# Substitutions in a minibinder against an archaeal Nitrosopumilus output domain

A phenylalanine in a loop marks one end of this binding site, beside a helical surface where leucines and a valine lie close to a pair of glutamates. The target is a Nitrosopumilus output domain-containing protein from an uncultured archaeon, and the sequence may represent just one of its domains. The binder has 65 residues and meets it with two helices. All structures and effects on binding described here are computed, not measured.

Target sequence: MLPDINKVKKALVSLALEESLLEIGGSKLLHDVFRILYEKFQSYLPDCYDHPEYLRGVFSELDSGTADVFLESINEKLEEFAYQKPIGEFLLKISKIKCKVI

Starting binder sequence: NEDEEEREFLRYLIRERERLLRELERMRRRMRRSPSSPEDEELFRMVSSLYRRLKPRLRILRSLQ

Structure prediction before any mutation:
């Protein structure tokens, strides 16, 4: 069975999010984020690819410095594929979402 | 307690990452047998990138147990 390119993009985004959270706050932070997504949106980390707005709940739970590092890390991990319109649009959307969180 | 919950979460995460790695290996093998369009080449690059990043991350996760 041949993979769907969108499923692969979804996995790339999910892995970038997971890697970033583990690097910033270890398994504790990653687990807290899983809990936020499940409790507020009945969703999981890969769903953020199709629903970048779910990350608003995540950014609002982080202090401003940590949220900046998180966004920066996500951009770095997806940089090689940012030329692809859906990935680039995802990165732009989460940047705007983070900027709106006070 | 919170420590036990974190250890259980880590075990879950390792298991999920091992499953993903096996799926990526399968995808990679299938795609090598049928090289073709520019779209397939792009997909192969993305799958290969995931595979390469996941292996060292999995080693790190296991070391935290």
């Amino acid at each position: 069975m041949l993979p769907d390119i969108n499923k692969v993009k979804k996995a790339l985004v999910s892995l970038a999010l997971e890697e970033s959270l583990l690097e910033i706050g270890g398994s504790k932070l990653l687990h807290d984020v899983f809990r936020i997504l499940y409790e507020k949106f009945q969703s999981y980390l890969p769903d953020c690819y199709d629903h970048p707005e779910y990350l608003r709940g995540v950014f609002s739970e982080l202090d401003s410095g940590t949220a900046d590092v998180f966004l920066e890390s996500i951009n770095e991990k997806l940089e090689e594929f940012a030329y692809q319109k859906p990935i680039g649009e995802f990165l732009l959307k989460i940047s705007k979402i983070k900027c709106k969180v006070i | 307690n919170e420590d036990e919950e974190e250890r259980e979460f880590l075990r879950y995460l390792i298991r999920e990452r091992e499953r993903l790695l096996r799926e990526l290996e399968r995808m990679r093998r299938r795609m090598r047998r049928s090289p073709s369009s520019p779209e397939d080449e792009e997909l192969f690059r993305m799958v290969s990138s995931l595979y390469r990043r996941l292996k060292p991350r999995l080693r790190i996760l296991r070391s935290l147990q």

Each variant is built on the best design so far, called the reference, and compared with it. The starting binder is the first reference.

## R45F

Binder R45, on helix 2, hydrogen-bonds to Y83 in the target's loop. If the binder takes on R45F, its engagement with the target will likely be preserved, and the reference stays as it is.

The phenylalanine gives up the hydrogen bond and rests against target F81. Aromatic packing may roughly repay the lost polar contact, or the position may contribute little either way.

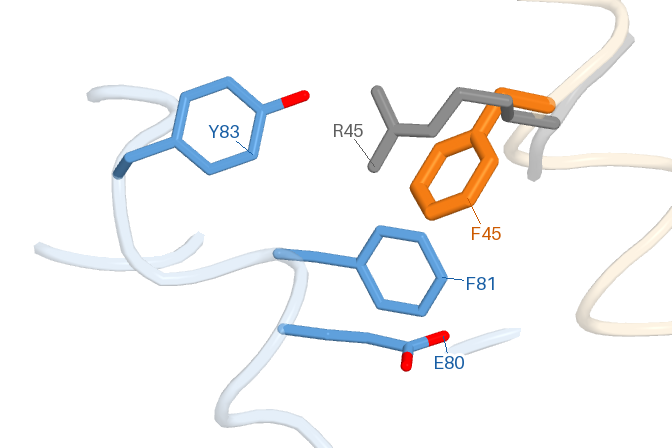
R45F near target E80, F81 and Y83, with the old side chain in gray, the new one in orange and target residues in blue. Here and below, any dashes link polar atoms that lie close in one sampled model; the text follows the consensus of the predictions, so the two can differ.

## R17H and M31L

On binder helix 1, R17 forms a salt bridge with target E18, while M31 only grazes target P3. As far as predicted binding goes, R17H with M31L is beneficial, and this variant becomes the reference.

H17 reaches E18 through a hydrogen bond, and L31 has no lasting contact with the target. Elsewhere, binder Y12 gains packing against target F34, and binder M46 loses touch with target I5. A salt bridge at position 17 appears dispensable, but neither substitution can be credited alone.

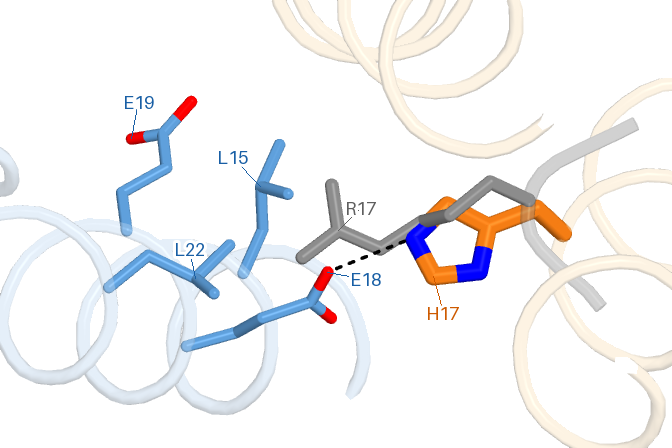
R17H with target L15, E18, E19 and L22.

## D40T and R53K

Both positions lie on binder helix 2. D40 makes no consistent target contact, whereas R53 forms a salt bridge with target E19 and a hydrogen bond to the backbone of target K77. With D40T and R53K, the complex is expected to form less readily, so the pair is dropped.

T40 lies against target L2. K53 contacts target L15 and pairs with E80, leaving both of the arginine's polar partners. Lysine keeps the charge but lacks the broad guanidinium group that can bridge two acceptors. That is a plausible cause, although the effects of the two substitutions are not separated.

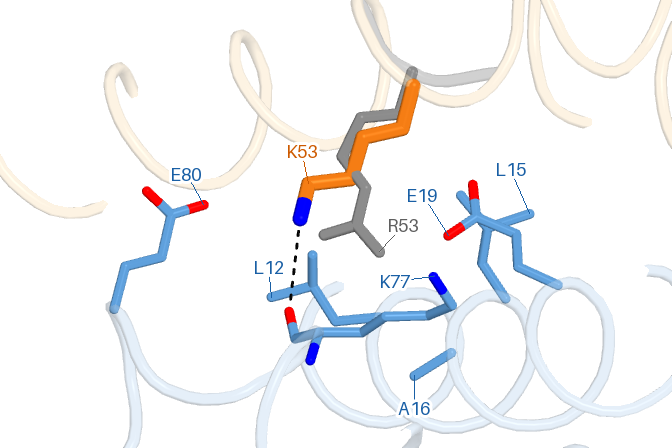
R53K among target L12, L15, A16, E19, K77 and E80.

## F9M

Binder F9, on helix 1, sits against target L30, H31 and F34. Were the binder to take on F9M, the predicted result would be a large improvement in binding. This variant becomes the reference.

Methionine touches the same three residues. Binder R57 gains contact with target L15, and binder E6 loses a hydrogen bond to target H31. These changes do not readily explain so large a gain, but a flexible side chain may fit the patch better than a rigid ring.

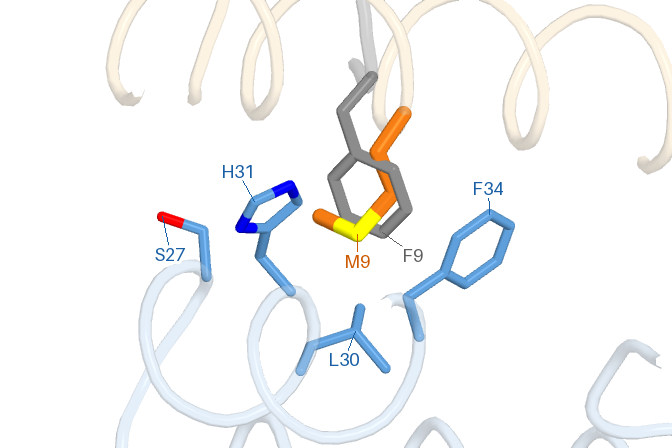
F9M with target S27, L30, H31 and F34.

## R53Q

In the current reference, binder R53 lies along target L15 while holding E19 and the K77 backbone. By comparison, the binder carrying R53Q shows a large loss of predicted affinity and is set aside.

The model cannot place this variant reliably, so its contacts are unknown. Glutamine can donate hydrogen bonds, but it is shorter and uncharged, and probably cannot link the two polar partners.

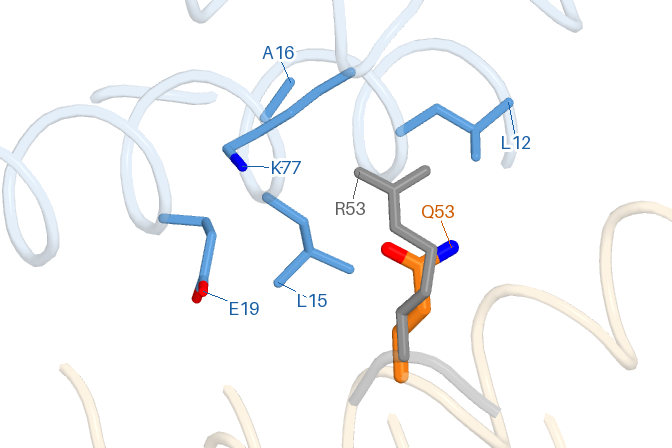
R53Q with target L12, L15, A16, E19 and K77.

## R53N

R53N puts a smaller amide in place of the same binder arginine, with its contacts to target L15, E19 and K77. Computed affinity for this variant is far lower than for the reference, which is kept.

Again no trustworthy binding arrangement emerges. Asparagine has even less reach than glutamine, consistent with a need for both length and positive charge.

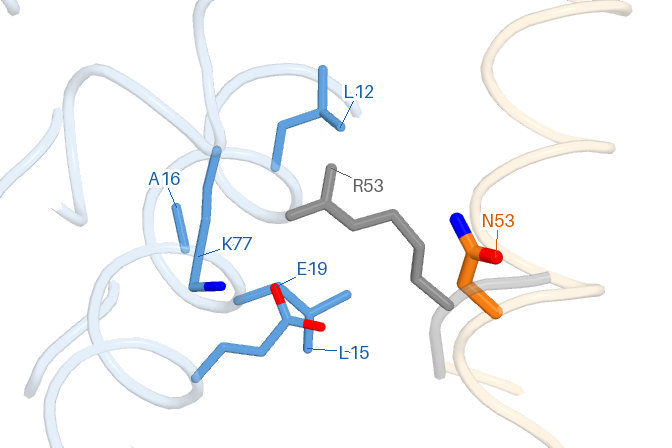
R53N with target L12, L15, A16, E19 and K77.

## E6S and E23D

On binder helix 1, E6 hydrogen-bonds to target S27 and leans on both S27 and H31, while E23 forms a salt bridge with target K7. If the binder takes on E6S and E23D, its engagement will likely be severely impaired. Neither is carried forward.

S6 only brushes H31, whereas D23 keeps the salt bridge and packs against K7. Binder R53 also loses its hydrogen bond to the target K77 backbone. Serine seems too short to do the glutamate's job, but either shortened side chain could have shifted the binder.

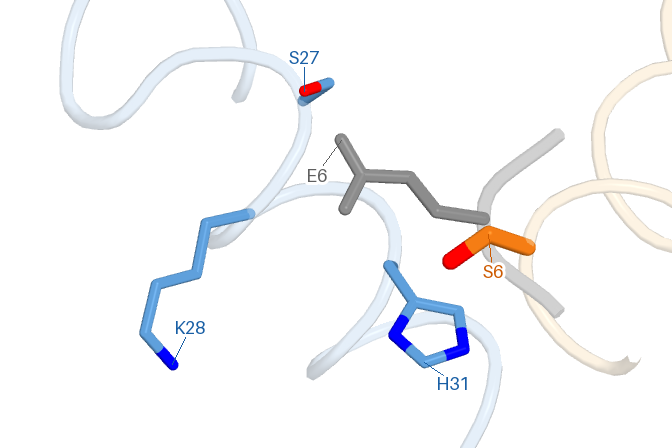
E6S with target S27, K28 and H31.

## E2P and M46L

Binder E2, near the start of helix 1, has only a glancing contact with target R35. Binder M46, on helix 2, nestles among target V8, K9, L12 and F81. For modelled binding, E2P with M46L is detrimental, and the reference is unchanged.

P2 grazes target H31. L46 keeps F81 and picks up I5 but loses V8, K9 and L12. Branched leucine may be unable to reach where methionine does, though the proline could share the blame.

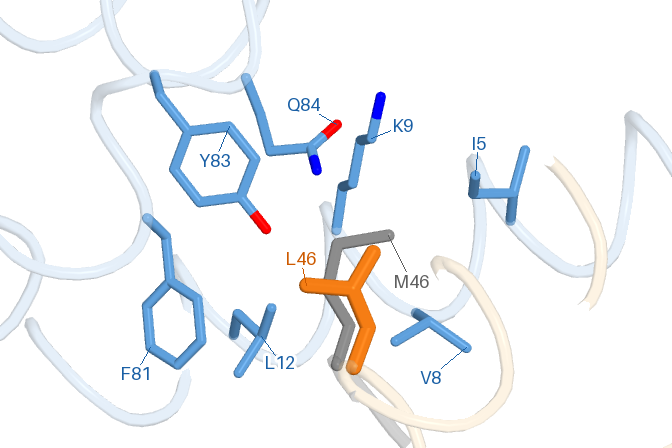
M46L among target I5, V8, K9, L12, F81, Y83 and Q84.

## L61I

Binder L61, late in helix 2, makes only light contact with target E18 and L22. With L61I, the complex is predicted to form about as readily, and the reference keeps its leucine.

Isoleucine skims the same two residues. At the rim of the interface, moving a branch point probably matters little.

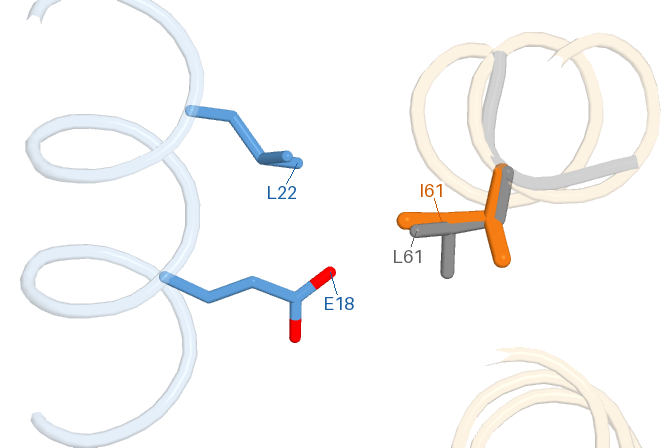
L61I beside target E18 and L22.

## E6Q and L43F

Binder E6 contacts target S27 and H31, with a hydrogen bond to the serine, and binder L43 on helix 2 covers target D4, I5 and V8. Were the binder to take on E6Q and L43F, the expected result would be essentially no change in binding. The reference stands.

Q6 retains the S27 hydrogen bond and the H31 packing. F43 keeps the leucine's partners and adds target M1. Unless opposing effects cancel, position 6 seems to need reach and hydrogen bonding more than charge, and position 43 has room for a ring.

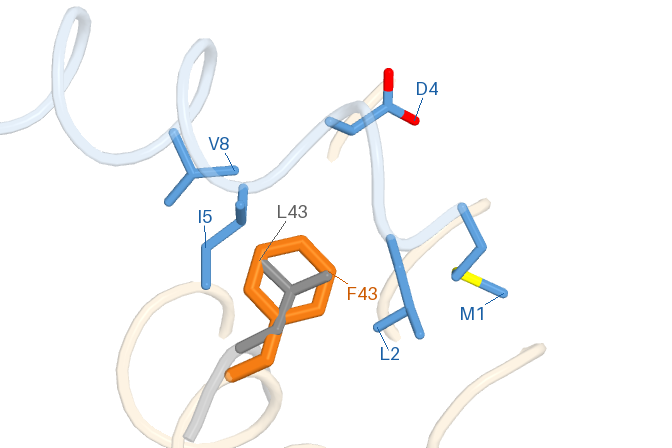
L43F with target M1, L2, D4, I5 and V8.

## Y12F and L13Y

These neighbors on binder helix 1 both touch target F34, and Y12 also contacts target Y44. Relative to the reference, the binder carrying Y12F and L13Y shows a loss of predicted affinity, so both are discarded.

F12 keeps only Y44. Y13 spreads across target F34, Y44 and L45 and hydrogen-bonds to the L45 backbone. Binder E6, M9 and L64 gain contacts with target R35, Y38 and S27, respectively. However, binder E5 and E6 stop packing on target H31, and M9 leaves target L30. The pair appears to shift helix 1 into a poorer position despite the added contacts.

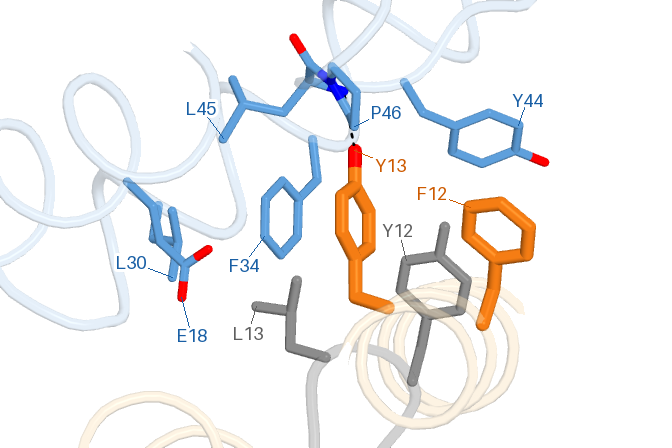
L13Y and Y12F with target E18, L30, F34, Y44, L45 and P46.

## R53D

R53D reverses the charge of the binder residue that touches target L15 and links E19 to the K77 backbone. This variant's computed affinity is far lower, and the reference retains arginine.

Its placement is too uncertain to assign contacts. Aspartate could repel E19, but the neutral amides also fare very badly, so losing arginine's reach and charge may be explanation enough.

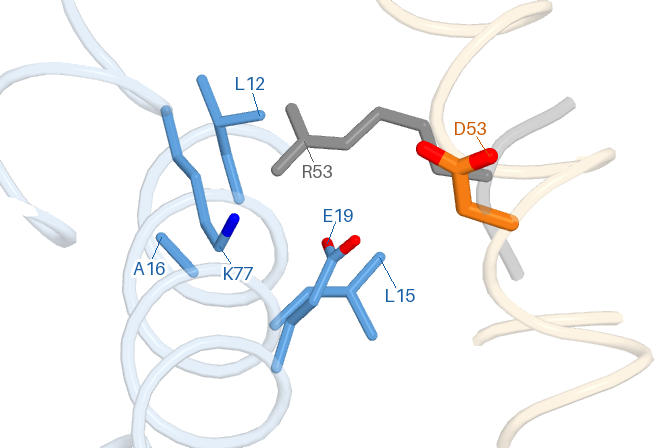
R53D with target L12, L15, A16, E19 and K77.

## E5T

Binder E5, on helix 1, rests against target H31. If the binder takes on E5T, its engagement will likely be impaired, so the substitution is not kept.

Threonine replaces that packing with a hydrogen bond to H31. An exposed hydrogen bond competes with water and may not repay the lost packing, and threonine is also less favorable in a helix.

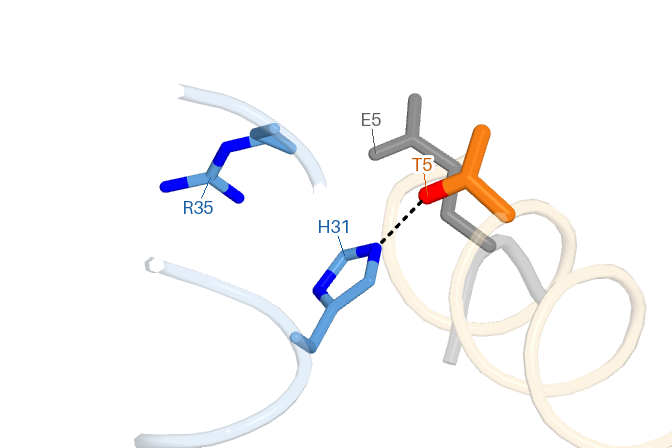
E5T with target H31 and R35.

## L20V

Binder L20, on helix 1, packs against target A11. For predicted binding, L20V is strongly detrimental, and the reference holds.

Valine scarcely reaches A11. So small a contact change does not fully account for the outcome. Valine's lower helix propensity, or poorer packing within the binder, may contribute.

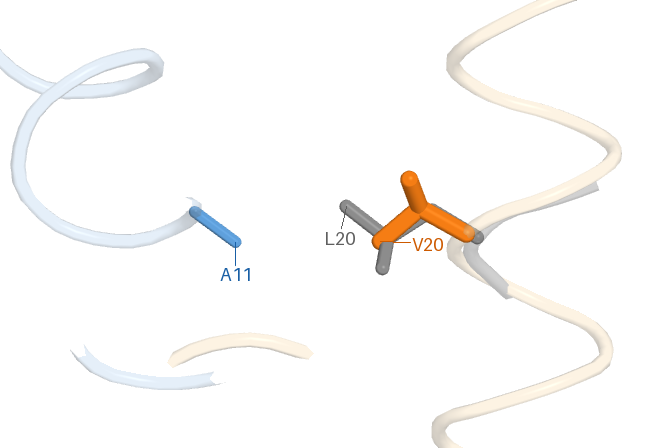
L20V beside target A11.

## L43Y and L50W

On binder helix 2, L43 contacts target D4, I5 and V8, and L50 fits against target A11, L12 and L15. With L43Y and L50W, the complex is expected to form far less readily. Both leucines stay.

The model finds no dependable arrangement for this variant. Because phenylalanine is tolerated at position 43 alongside E6Q, crowding by tryptophan at 50 is the likelier cause, though the tyrosine hydroxyl cannot be excluded.

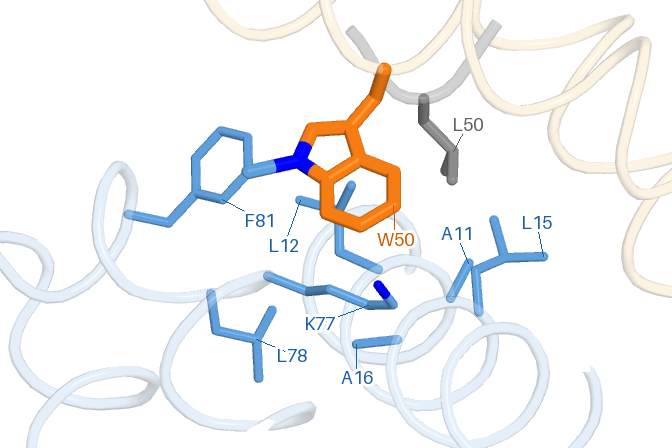
L50W among target A11, L12, L15, A16, K77, L78 and F81.

## D40T and R57Q

On binder helix 2, D40 now grazes target M1. Binder R57 stretches over target L15, E18, E19 and L22, forming a salt bridge with E19. Were the binder to take on D40T and R57Q, the predicted result would be an improvement in binding, and this variant becomes the reference.

T40 lightly touches target L2. Q57 keeps L15, E18 and E19, and trades the salt bridge for a hydrogen bond to E18. Binder L20 loses its packing on target A11, so that contact alone seems inessential. Glutamine may suit a spot where binder R53 already pairs with E19, but neither substitution is tested alone.

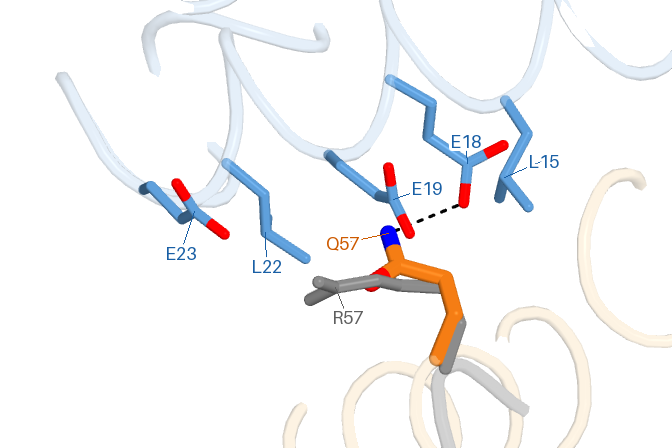
R57Q with target L15, E18, E19, L22 and E23.

## Q57K

Binder Q57 lies across target L15, E18 and E19 and hydrogen-bonds to E18. Compared with the reference, the binder carrying Q57K shows a loss of modelled affinity, so glutamine remains.

Lysine contacts target E19 and L22, giving up L15 and the E18 hydrogen bond, while binder L20 regains target A11. Even beside two glutamates, a well-placed amide appears more useful than a positive charge that forms no salt bridge.

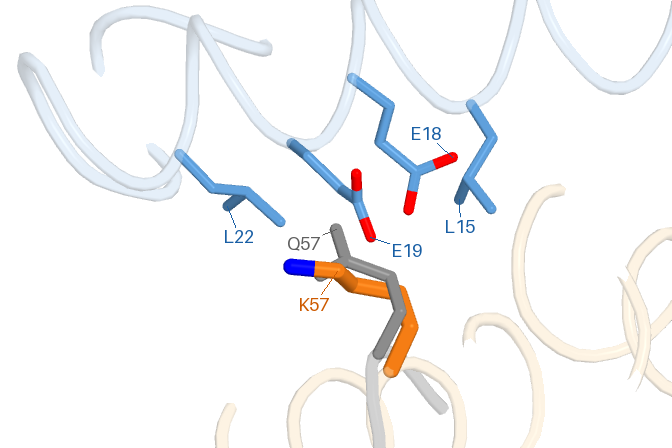
Q57K with target L15, E18, E19 and L22.

## What the predictions favor

The best design carries F9M, R17H, M31L, D40T and R57Q. Its interface is modelled with confidence, and its predicted binding is far better than the starting binder's.

Final binder sequence: NEDEEEREMLRYLIREHERLLRELERMRRRLRRSPSSPETEELFRMVSSLYRRLKPQLRILRSLQ

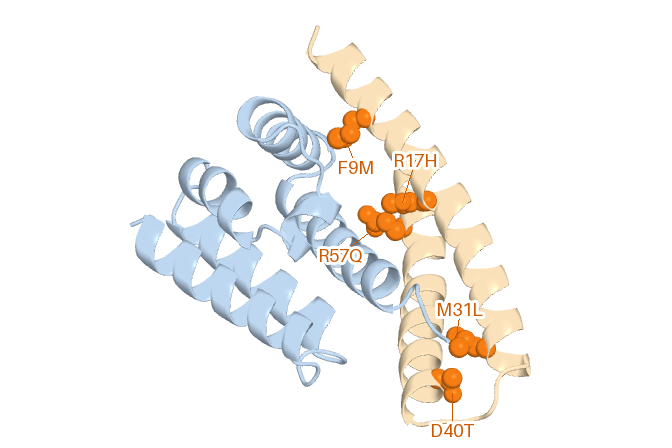
The whole final complex, with the target in pale blue, the binder in pale orange and side chains that differ from the start as orange spheres.

On binder helix 2, the predictions favor nonpolar side chains of moderate size over target V8, A11, L12, L15 and F81, notably M46 and L50. Beside them, they favor arginine at 53, linking target E19 to the K77 backbone, and glutamine over lysine at 57, facing target E18. Binder positions 43, 45 and 61 tolerate some variation.

On binder helix 1, methionine at 9 is strongly preferred to phenylalanine against target L30, H31 and F34. Long polar residues at 5 and 6 suit target H31 and S27, leucine is favored over valine at 20, and histidine at 17 offers another hydrogen bond to target E18.

The predictions argue against replacing binder R53 or shortening side chains at 5 and 20. With less certainty, since the substitutions come in pairs, they also disfavor serine at 6, leucine at 46 and large aromatics at 13 and 50. Extra contacts or charges do not by themselves improve predicted binding, and this target appears to reward side chains of suitable reach and shape.